# Designing a minibinder against a phage tail assembly protein

The target is a phage tail assembly protein from Chromobacterium, or possibly one domain of it.

Target sequence: MKKSKITTLDVGRDVVCRELTVAEIRALFERPPTDQVDALLLPGISLTELAAMTDLPLEDMAALPPSQLEKVLADCREVNPNFFGMQARLEKLLAAARS

Starting binder sequence: QSLAEFAREFVAELEARAPGSERAREYLRVFRQYLALAERLEDRIRTEGEEPAVRELLDRLASVVYRYTARFLILTAQ

Predicted structure:
């Protein structure tokens, strides 16, 4: 049984975040980087990656304020802690190497 | 080493690989944008002082730069 969590947005829409498989995590890792807004808007994830782990498609995100996407992201961090943890550790490694 | 210096070095590495690597070309297009933004933000801090909103954006950009640099290096070490 895969882990999942539902985020209810202020407009009443329910967004489901699901646990990624190892193959899906690998596929996200292999995606090229995206434009600045997609990559910079949310901490630690691109909008494209957030869409891939939820039933909230990228085109629907355009109509939502960033604060609502942050609610979705918070729940997705609970559902996919290994994905986010791996990325955080890699970022720290590169930051330390720069120093 | 500033973020712009780090990104500039990585852009140079991507440029060296680009003739033979589609992945390097894909990263290069985006990293030139990241580098330009890093340079702009660091120049603003140098000339106008450190504003919290500028620092926050630069920190967010650093996270993005490090994340994708790490992915590139791992994927190409195969």
């Amino acid at each position: 049984m895969k882990k999942s969590k539902i985020t209810t947005l202020d407009v009443g829409r329910d967004v489901v975040c699901r646990e990624l498989t190892v193959a899906e995590i690998r596929a996200l890792f292999e995606r090229p980087p995206t434009d600045q807004v997609d990559a910079l808007l949310l901490p630690g994830i691109s909008l494209t990656e957030l869409a891939a782990m939820t039933d909230l498609p990228l085109e629907d995100m355009a109509a939502l304020p960033p604060s609502q996407l942050e609610k979705v992201l918070a729940d997705c961090r609970e559902v996919n802690p290994n994905f986010f943890g791996m990325q955080a550790r890699l970022e720290k490694l590169l930051a330390a190497a720069r120093s | 080493q500033s973020l712009a210096e780090f990104a500039r070095e990585f852009v140079a590495e991507l440029e060296a690989r680009a003739p033979g690597s589609e992945r390097a070309r894909e990263y290069l297009r985006v990293f030139r944008q990241y580098l330009a933004l890093a340079e702009r933000l660091e120049d603003r801090i140098r000339t106008e002082g450190e504003e919290p909103a500028v620092r926050e954006l630069l920190d967010r950009l650093a996270s993005v730069v490090y994340r994708y640099t790490a992915r590139f290096l791992i994927l190409t070490a195969q």

All structures and binding outcomes here are computed predictions rather than experimental measurements.

## Design 1

Q: What does Glu26→Gln + Val30→Ala + Glu50→Asp + Tyr68→Asp do to the starting binder?

A: Predicted binding is weaker. The binder's Val30 and Tyr68 both rest against target Pro33, which their smaller replacements only graze. Gln26 still meets target Pro32, and position 50 stays clear of the target. Poorer cover of the nonpolar proline ring may contribute, but no edit is isolated.

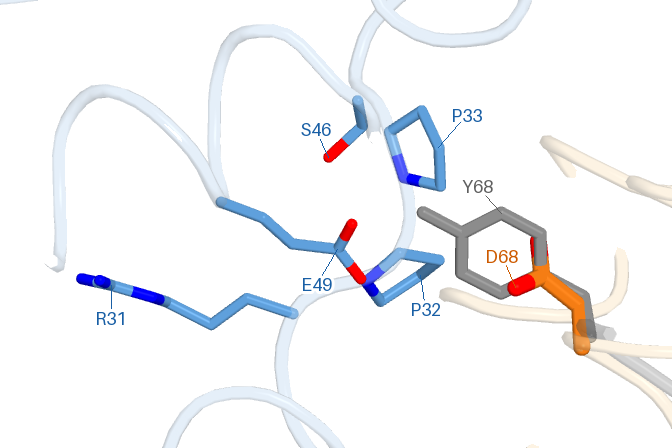
Tyr68→Asp near target Pro32, Pro33, Ser46 and Glu49, with the old side chain gray, the new one orange and target residues blue. These views use one predicted model apiece and draw its polar contacts as dashes; the description keeps to bonds found in a majority of the models.

## Design 2

Q: How does the starting binder fare with Phe6→Asp + Ser63→Tyr + Val64→Tyr + Arg71→Gly?

A: It is predicted to bind far worse, and no reliable complex emerges. Originally, binder Phe6 touches target Leu94 and Arg98, while Ser63, Val64 and Arg71 reach target Glu91, Leu40 and Glu49, respectively. Lost packing, a lost salt bridge and crowding by the tyrosines are all possible causes.

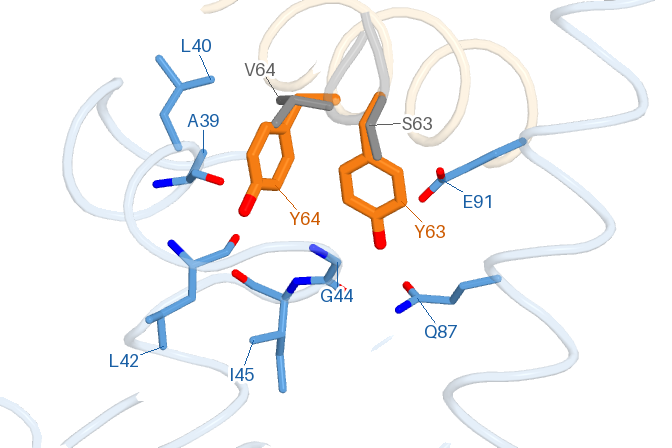
Val64→Tyr + Ser63→Tyr laid onto the earlier design's pose, near target Ala39, Leu40 and Glu91.

## Design 3

Q: What follows from Val30→Met alone?

A: Predicted binding is reduced. This residue in the binder's second helix trades target Thr34 for Pro32 while keeping Pro33, and neighboring contacts rearrange. Compact valine may fit this target loop better than long, flexible methionine.

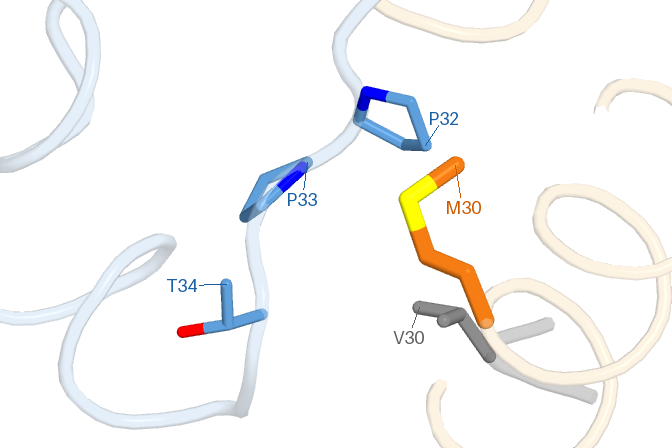
Val30→Met beside target Pro32, Pro33 and Thr34.

## Design 4

Q: How does Arg71→Lys affect the starting binder?

A: Predicted binding is stronger, making this the best design so far. From the binder's third helix, lysine preserves the salt bridge to target Glu49, the hydrogen bond to Gln87 and the contact with Phe29. It gives up a hydrogen bond to the backbone of target Leu28 but reaches Leu90. Its slimmer tip may fit better among these nonpolar residues while supplying the same charge.

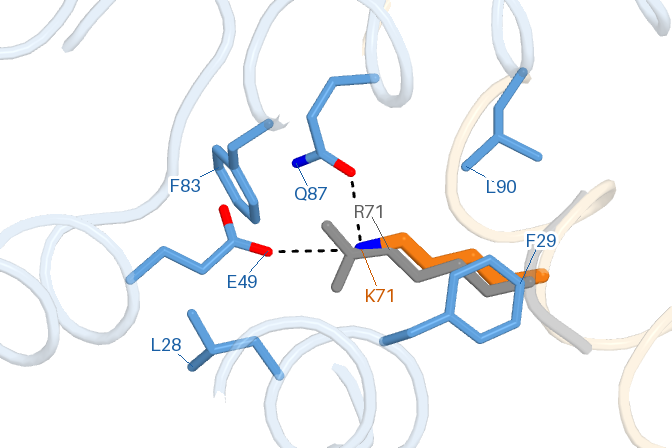
Arg71→Lys among target Phe29, Glu49, Gln87 and Leu90.

## Design 5

Q: What happens when design 4 receives Glu26→Ala + Val30→Glu + Leu37→Ile + Lys71→Ala?

A: Predicted binding is much weaker. Binder Ala71 still touches target Phe29 but cannot bond to Glu49 or Gln87. Binder Ala26 lets go of target Pro32, while Glu30 meets that proline and Ile37 lies against target Gln36. Removing the lysine is a plausible cause, though the other edits may share the blame.

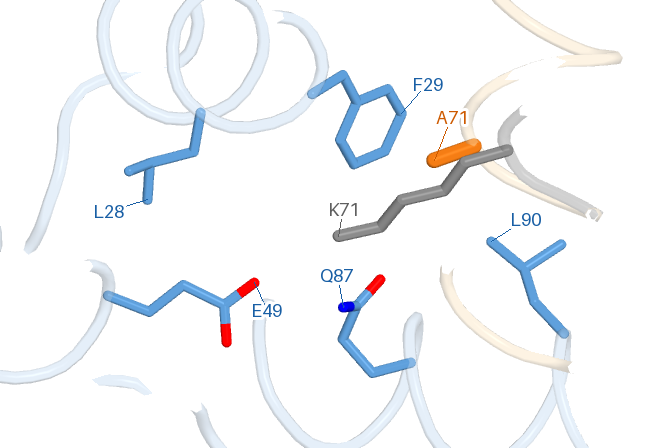
Lys71→Ala among target Phe29, Glu49, Gln87 and Leu90.

## Design 6

Q: What does Gln1→Met do to design 4?

A: Predicted binding is essentially unchanged, so the edit is set aside. Glutamine at the binder's N-terminus only brushes target Arg98, and methionine makes no lasting contact.

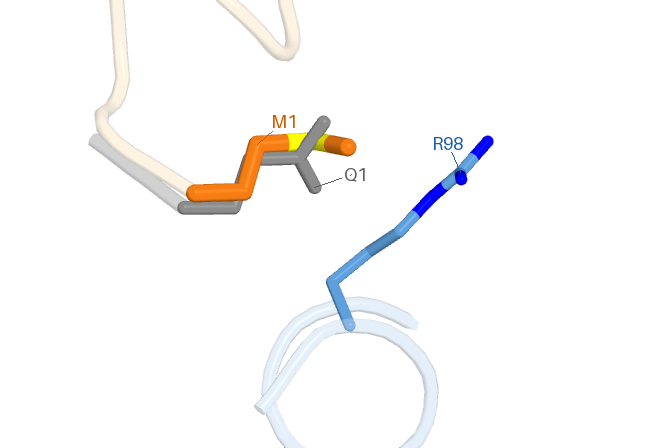
Gln1→Met near target Arg98.

## Design 7

Q: How does design 4 respond to Gln1→Met + Ala12→Arg + Glu22→Lys + Phe72→Tyr?

A: Predicted binding is improved, and all four edits carry forward. Binder Met1 now lies against target Arg98 and hydrogen-bonds to it through its own backbone. The other edited residues have no stable target contact. Since Gln1→Met alone is neutral, they probably contribute indirectly, but the contacts do not show how.

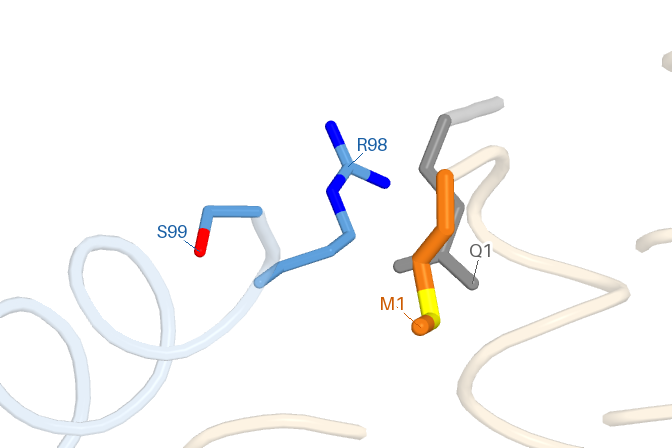
Gln1→Met near target Arg98 and Ser99.

## Design 8

Q: What comes of Phe6→Tyr + Val30→Ile + Leu57→Asp + Tyr66→Leu in design 7?

A: Predicted binding is greatly reduced. Binder Leu66 keeps target Leu94 and Ala95 but loses Glu91 and Arg98, including the hydrogen bond. In the binder, Tyr6 leaves target Leu94, Ile30 shifts to target Asp35, and Asp57 loses a faint contact with target Leu40. A thinner interface along the target's last helix may be part of the cause.

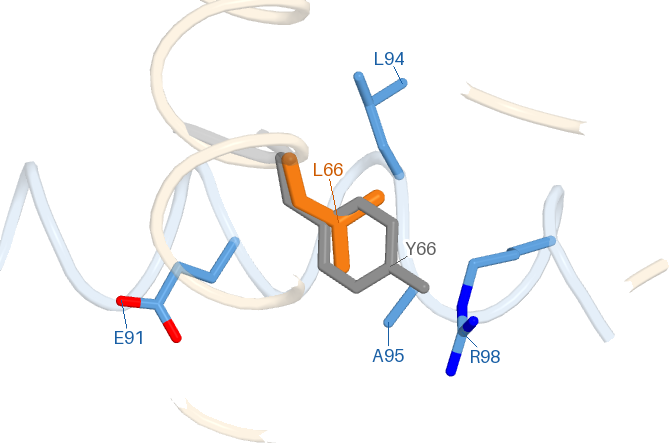
Tyr66→Leu facing target Glu91, Leu94, Ala95 and Arg98.

## Design 9

Q: Where does Leu73→Lys leave design 7?

A: The variant is predicted to bind worse. Neither side chain holds onto the target, yet binder Met1, Arg23 and Tyr27 lose their polar links to target Arg98, Glu30 and Phe29, respectively. This third-helix edit seems to act indirectly.

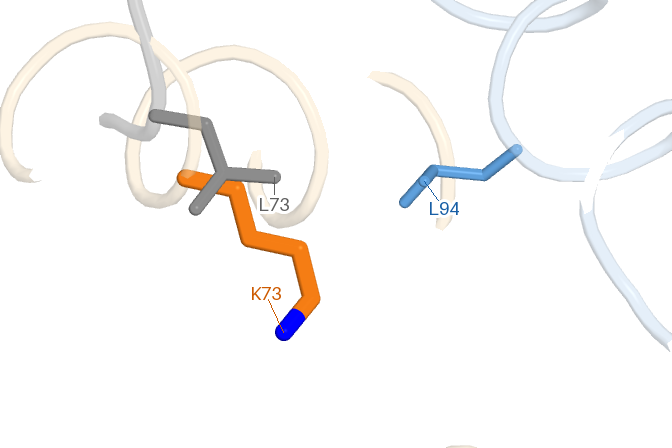
Leu73→Lys near target Leu94.

## Design 10

Q: What is the effect of Phe31→Glu on design 7?

A: Predicted binding is far weaker. Position 31, in the binder's second helix, has no persistent target contact before or after, but that helix loses bonds to target Phe29 and Glu30. Replacing an aromatic ring with a charge may disturb the binder's own packing.

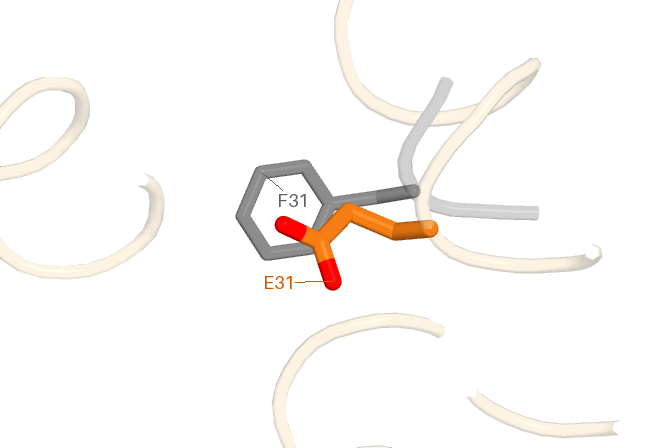
Phe31→Glu, with no target residue close enough to draw.

## Design 11

Q: How does design 7 fare with Arg17→Glu?

A: Predicted binding is about the same, and design 7 remains the best design so far. This first-helix position does not engage the target with either charge. The hydrogen bond from binder Met1 to target Arg98 disappears at no evident cost.

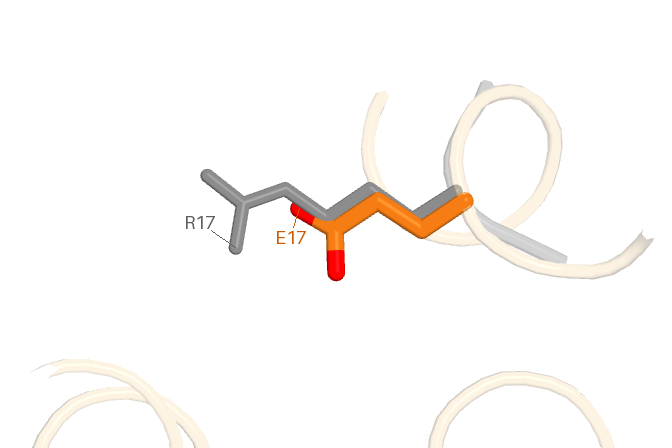
Arg17→Glu, with no target residue within drawing range.

## Design 12

Q: What does Val30→Phe + Arg60→Met + Ile74→Trp + Leu75→Phe do to design 7?

A: It is predicted to bind much worse. Binder Arg60 hydrogen-bonds to the backbone of target Leu40 and Leu41, which methionine's side chain cannot do. Among the new rings, Phe30 adds contact with target Pro33 and Ala39, Trp74 keeps target Phe29, and Phe75 loses it. Both the missing bonds and the extra bulk could matter.

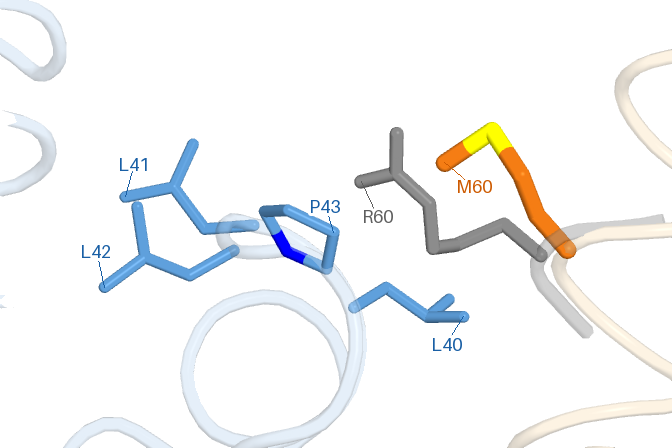
Arg60→Met beside target Leu40, Leu41, Leu42 and Pro43.

## Design 13

Q: What happens when design 7 receives Thr69→Glu?

A: The variant is predicted to bind better and becomes the best design so far. Both side chains lean on target Leu94 from the binder's third helix, and glutamate forms no new salt bridge with the target. The contacts leave the gain unexplained, though glutamate generally suits a helix better than threonine.

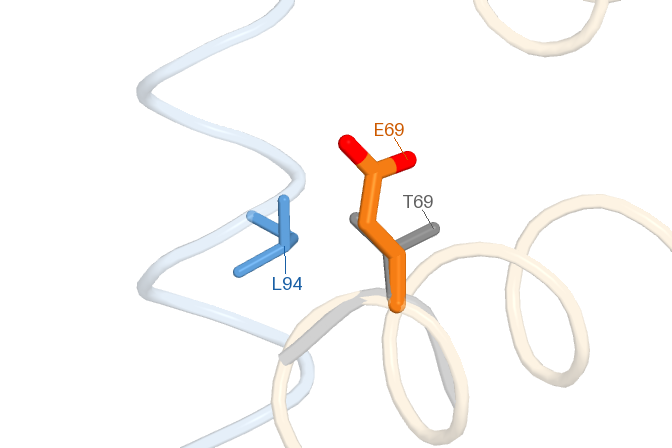
Thr69→Glu beside target Leu94.

## Design 14

Q: How does Ala70→Ile affect design 13?

A: Predicted binding is sharply reduced. Binder Ala70 nestles against target Leu90 and Leu94, whereas isoleucine keeps only Leu90. The binder's second helix also loses bonds to target Phe29, Glu30 and Thr34. The branched side chain is probably too large here and shifts the binder.

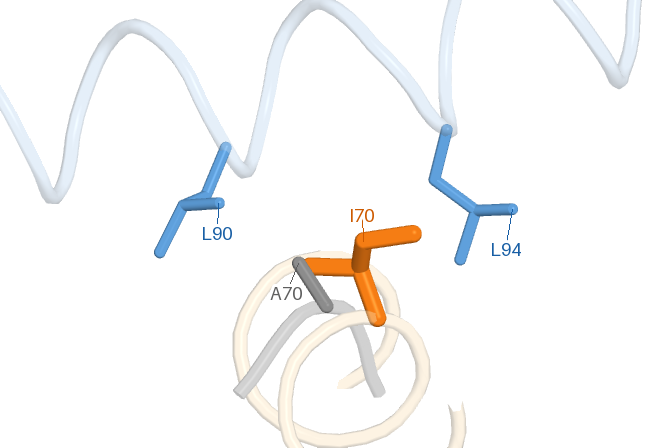
Ala70→Ile facing target Leu90 and Leu94.

## Design 15

Q: What follows from Arg23→Gln + Arg60→Tyr + Arg67→Ile + Lys71→Tyr in design 13?

A: Predicted binding is far weaker, and the binder cannot be placed with confidence. Every edit removes a positive charge. Binder Arg23 and Lys71 pair with target Glu30 and Glu49, Arg60 bonds to the target backbone, and Arg67 lies against target Glu91. Their joint removal probably spoils the match to this acidic surface.

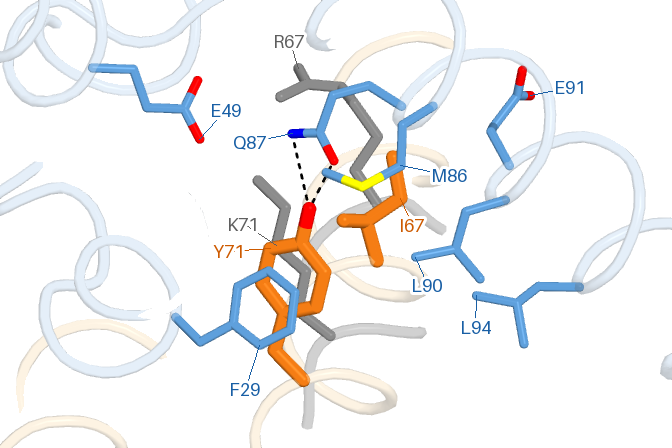
Lys71→Tyr + Arg67→Ile near target Phe29, Glu49, Gln87, Leu90 and Glu91.

## Design 16

Q: How does design 13 respond to Arg23→Leu + Leu61→Asn + Tyr66→Glu + Leu73→Arg?

A: It is predicted to bind far worse. Binder Glu66 gains a salt bridge with target Arg98 but sits near the like charge of target Glu91. Binder Leu23 cannot pair with target Glu30, Asn61 scarcely reaches target Leu40, and Arg73 stays off the interface. Repulsion and lost contacts may together outweigh the new bridge.

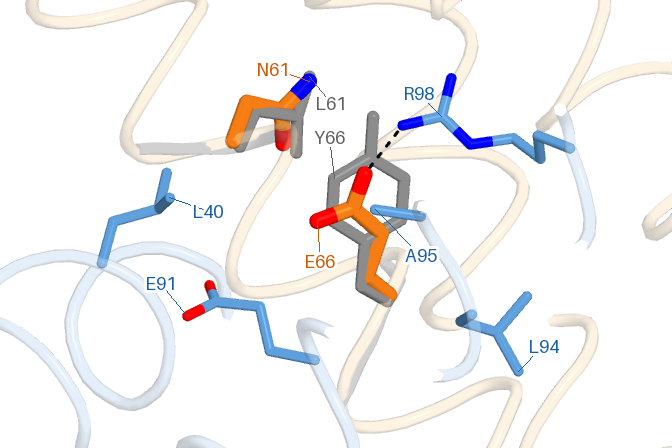
Tyr66→Glu + Leu61→Asn near target Leu40, Glu91, Leu94 and Arg98.

## Design 17

Q: What does Tyr66→Phe do to design 13?

A: Predicted binding is much weaker. The ring still covers target Glu91, Leu94 and Ala95, but without the hydroxyl it neither bonds to nor rests on Arg98. The binder's second helix loses polar contacts too, suggesting that the hydroxyl helps position the whole binder.

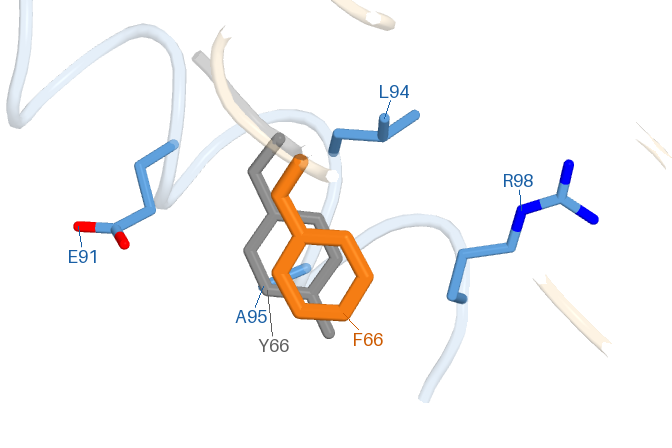
Tyr66→Phe facing target Glu91, Leu94, Ala95 and Arg98.

## What this target wants from a binder

Design 13 is the best overall and is predicted to bind far better than the start. It carries Gln1→Met + Ala12→Arg + Glu22→Lys + Thr69→Glu + Arg71→Lys + Phe72→Tyr.

Final binder sequence: MSLAEFAREFVRELEARAPGSKRAREYLRVFRQYLALAERLEDRIRTEGEEPAVRELLDRLASVVYRYEAKYLILTAQ

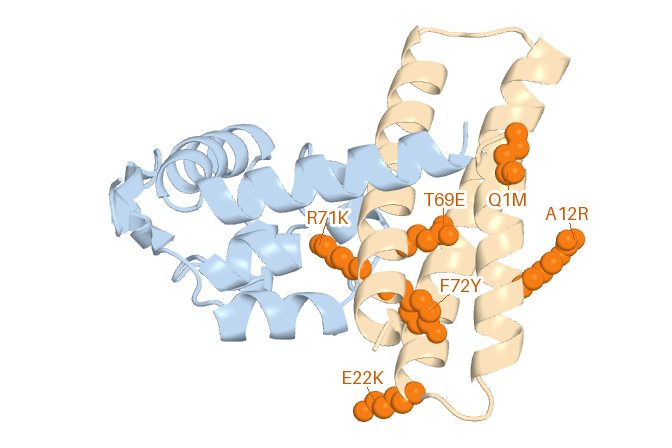
The final complex, with the target pale blue, the binder pale orange and side chains that differ from the start as orange spheres.

The binder's third helix carries most of the modelled interface. In single edits, the predictions favor tyrosine at 66 to bond with target Arg98, glutamate at 69, small alanine at 70 against target Leu90 and Leu94, and lysine at 71 opposite target Glu49. On the second helix, they prefer compact valine at 30 beside the target's prolines.

Combined edits give less certain support for the binder's arginines at 23, 60 and 67, aromatic rings at 6 and 68, and nonpolar side chains at 61, 64, 74 and 75.

The predictions argue against adding bulk at binder position 70, dropping the hydroxyl at 66 or stripping positive charge from the interface. They also favor keeping Phe31 and Leu73 nonpolar, although neither binder residue steadily touches the target.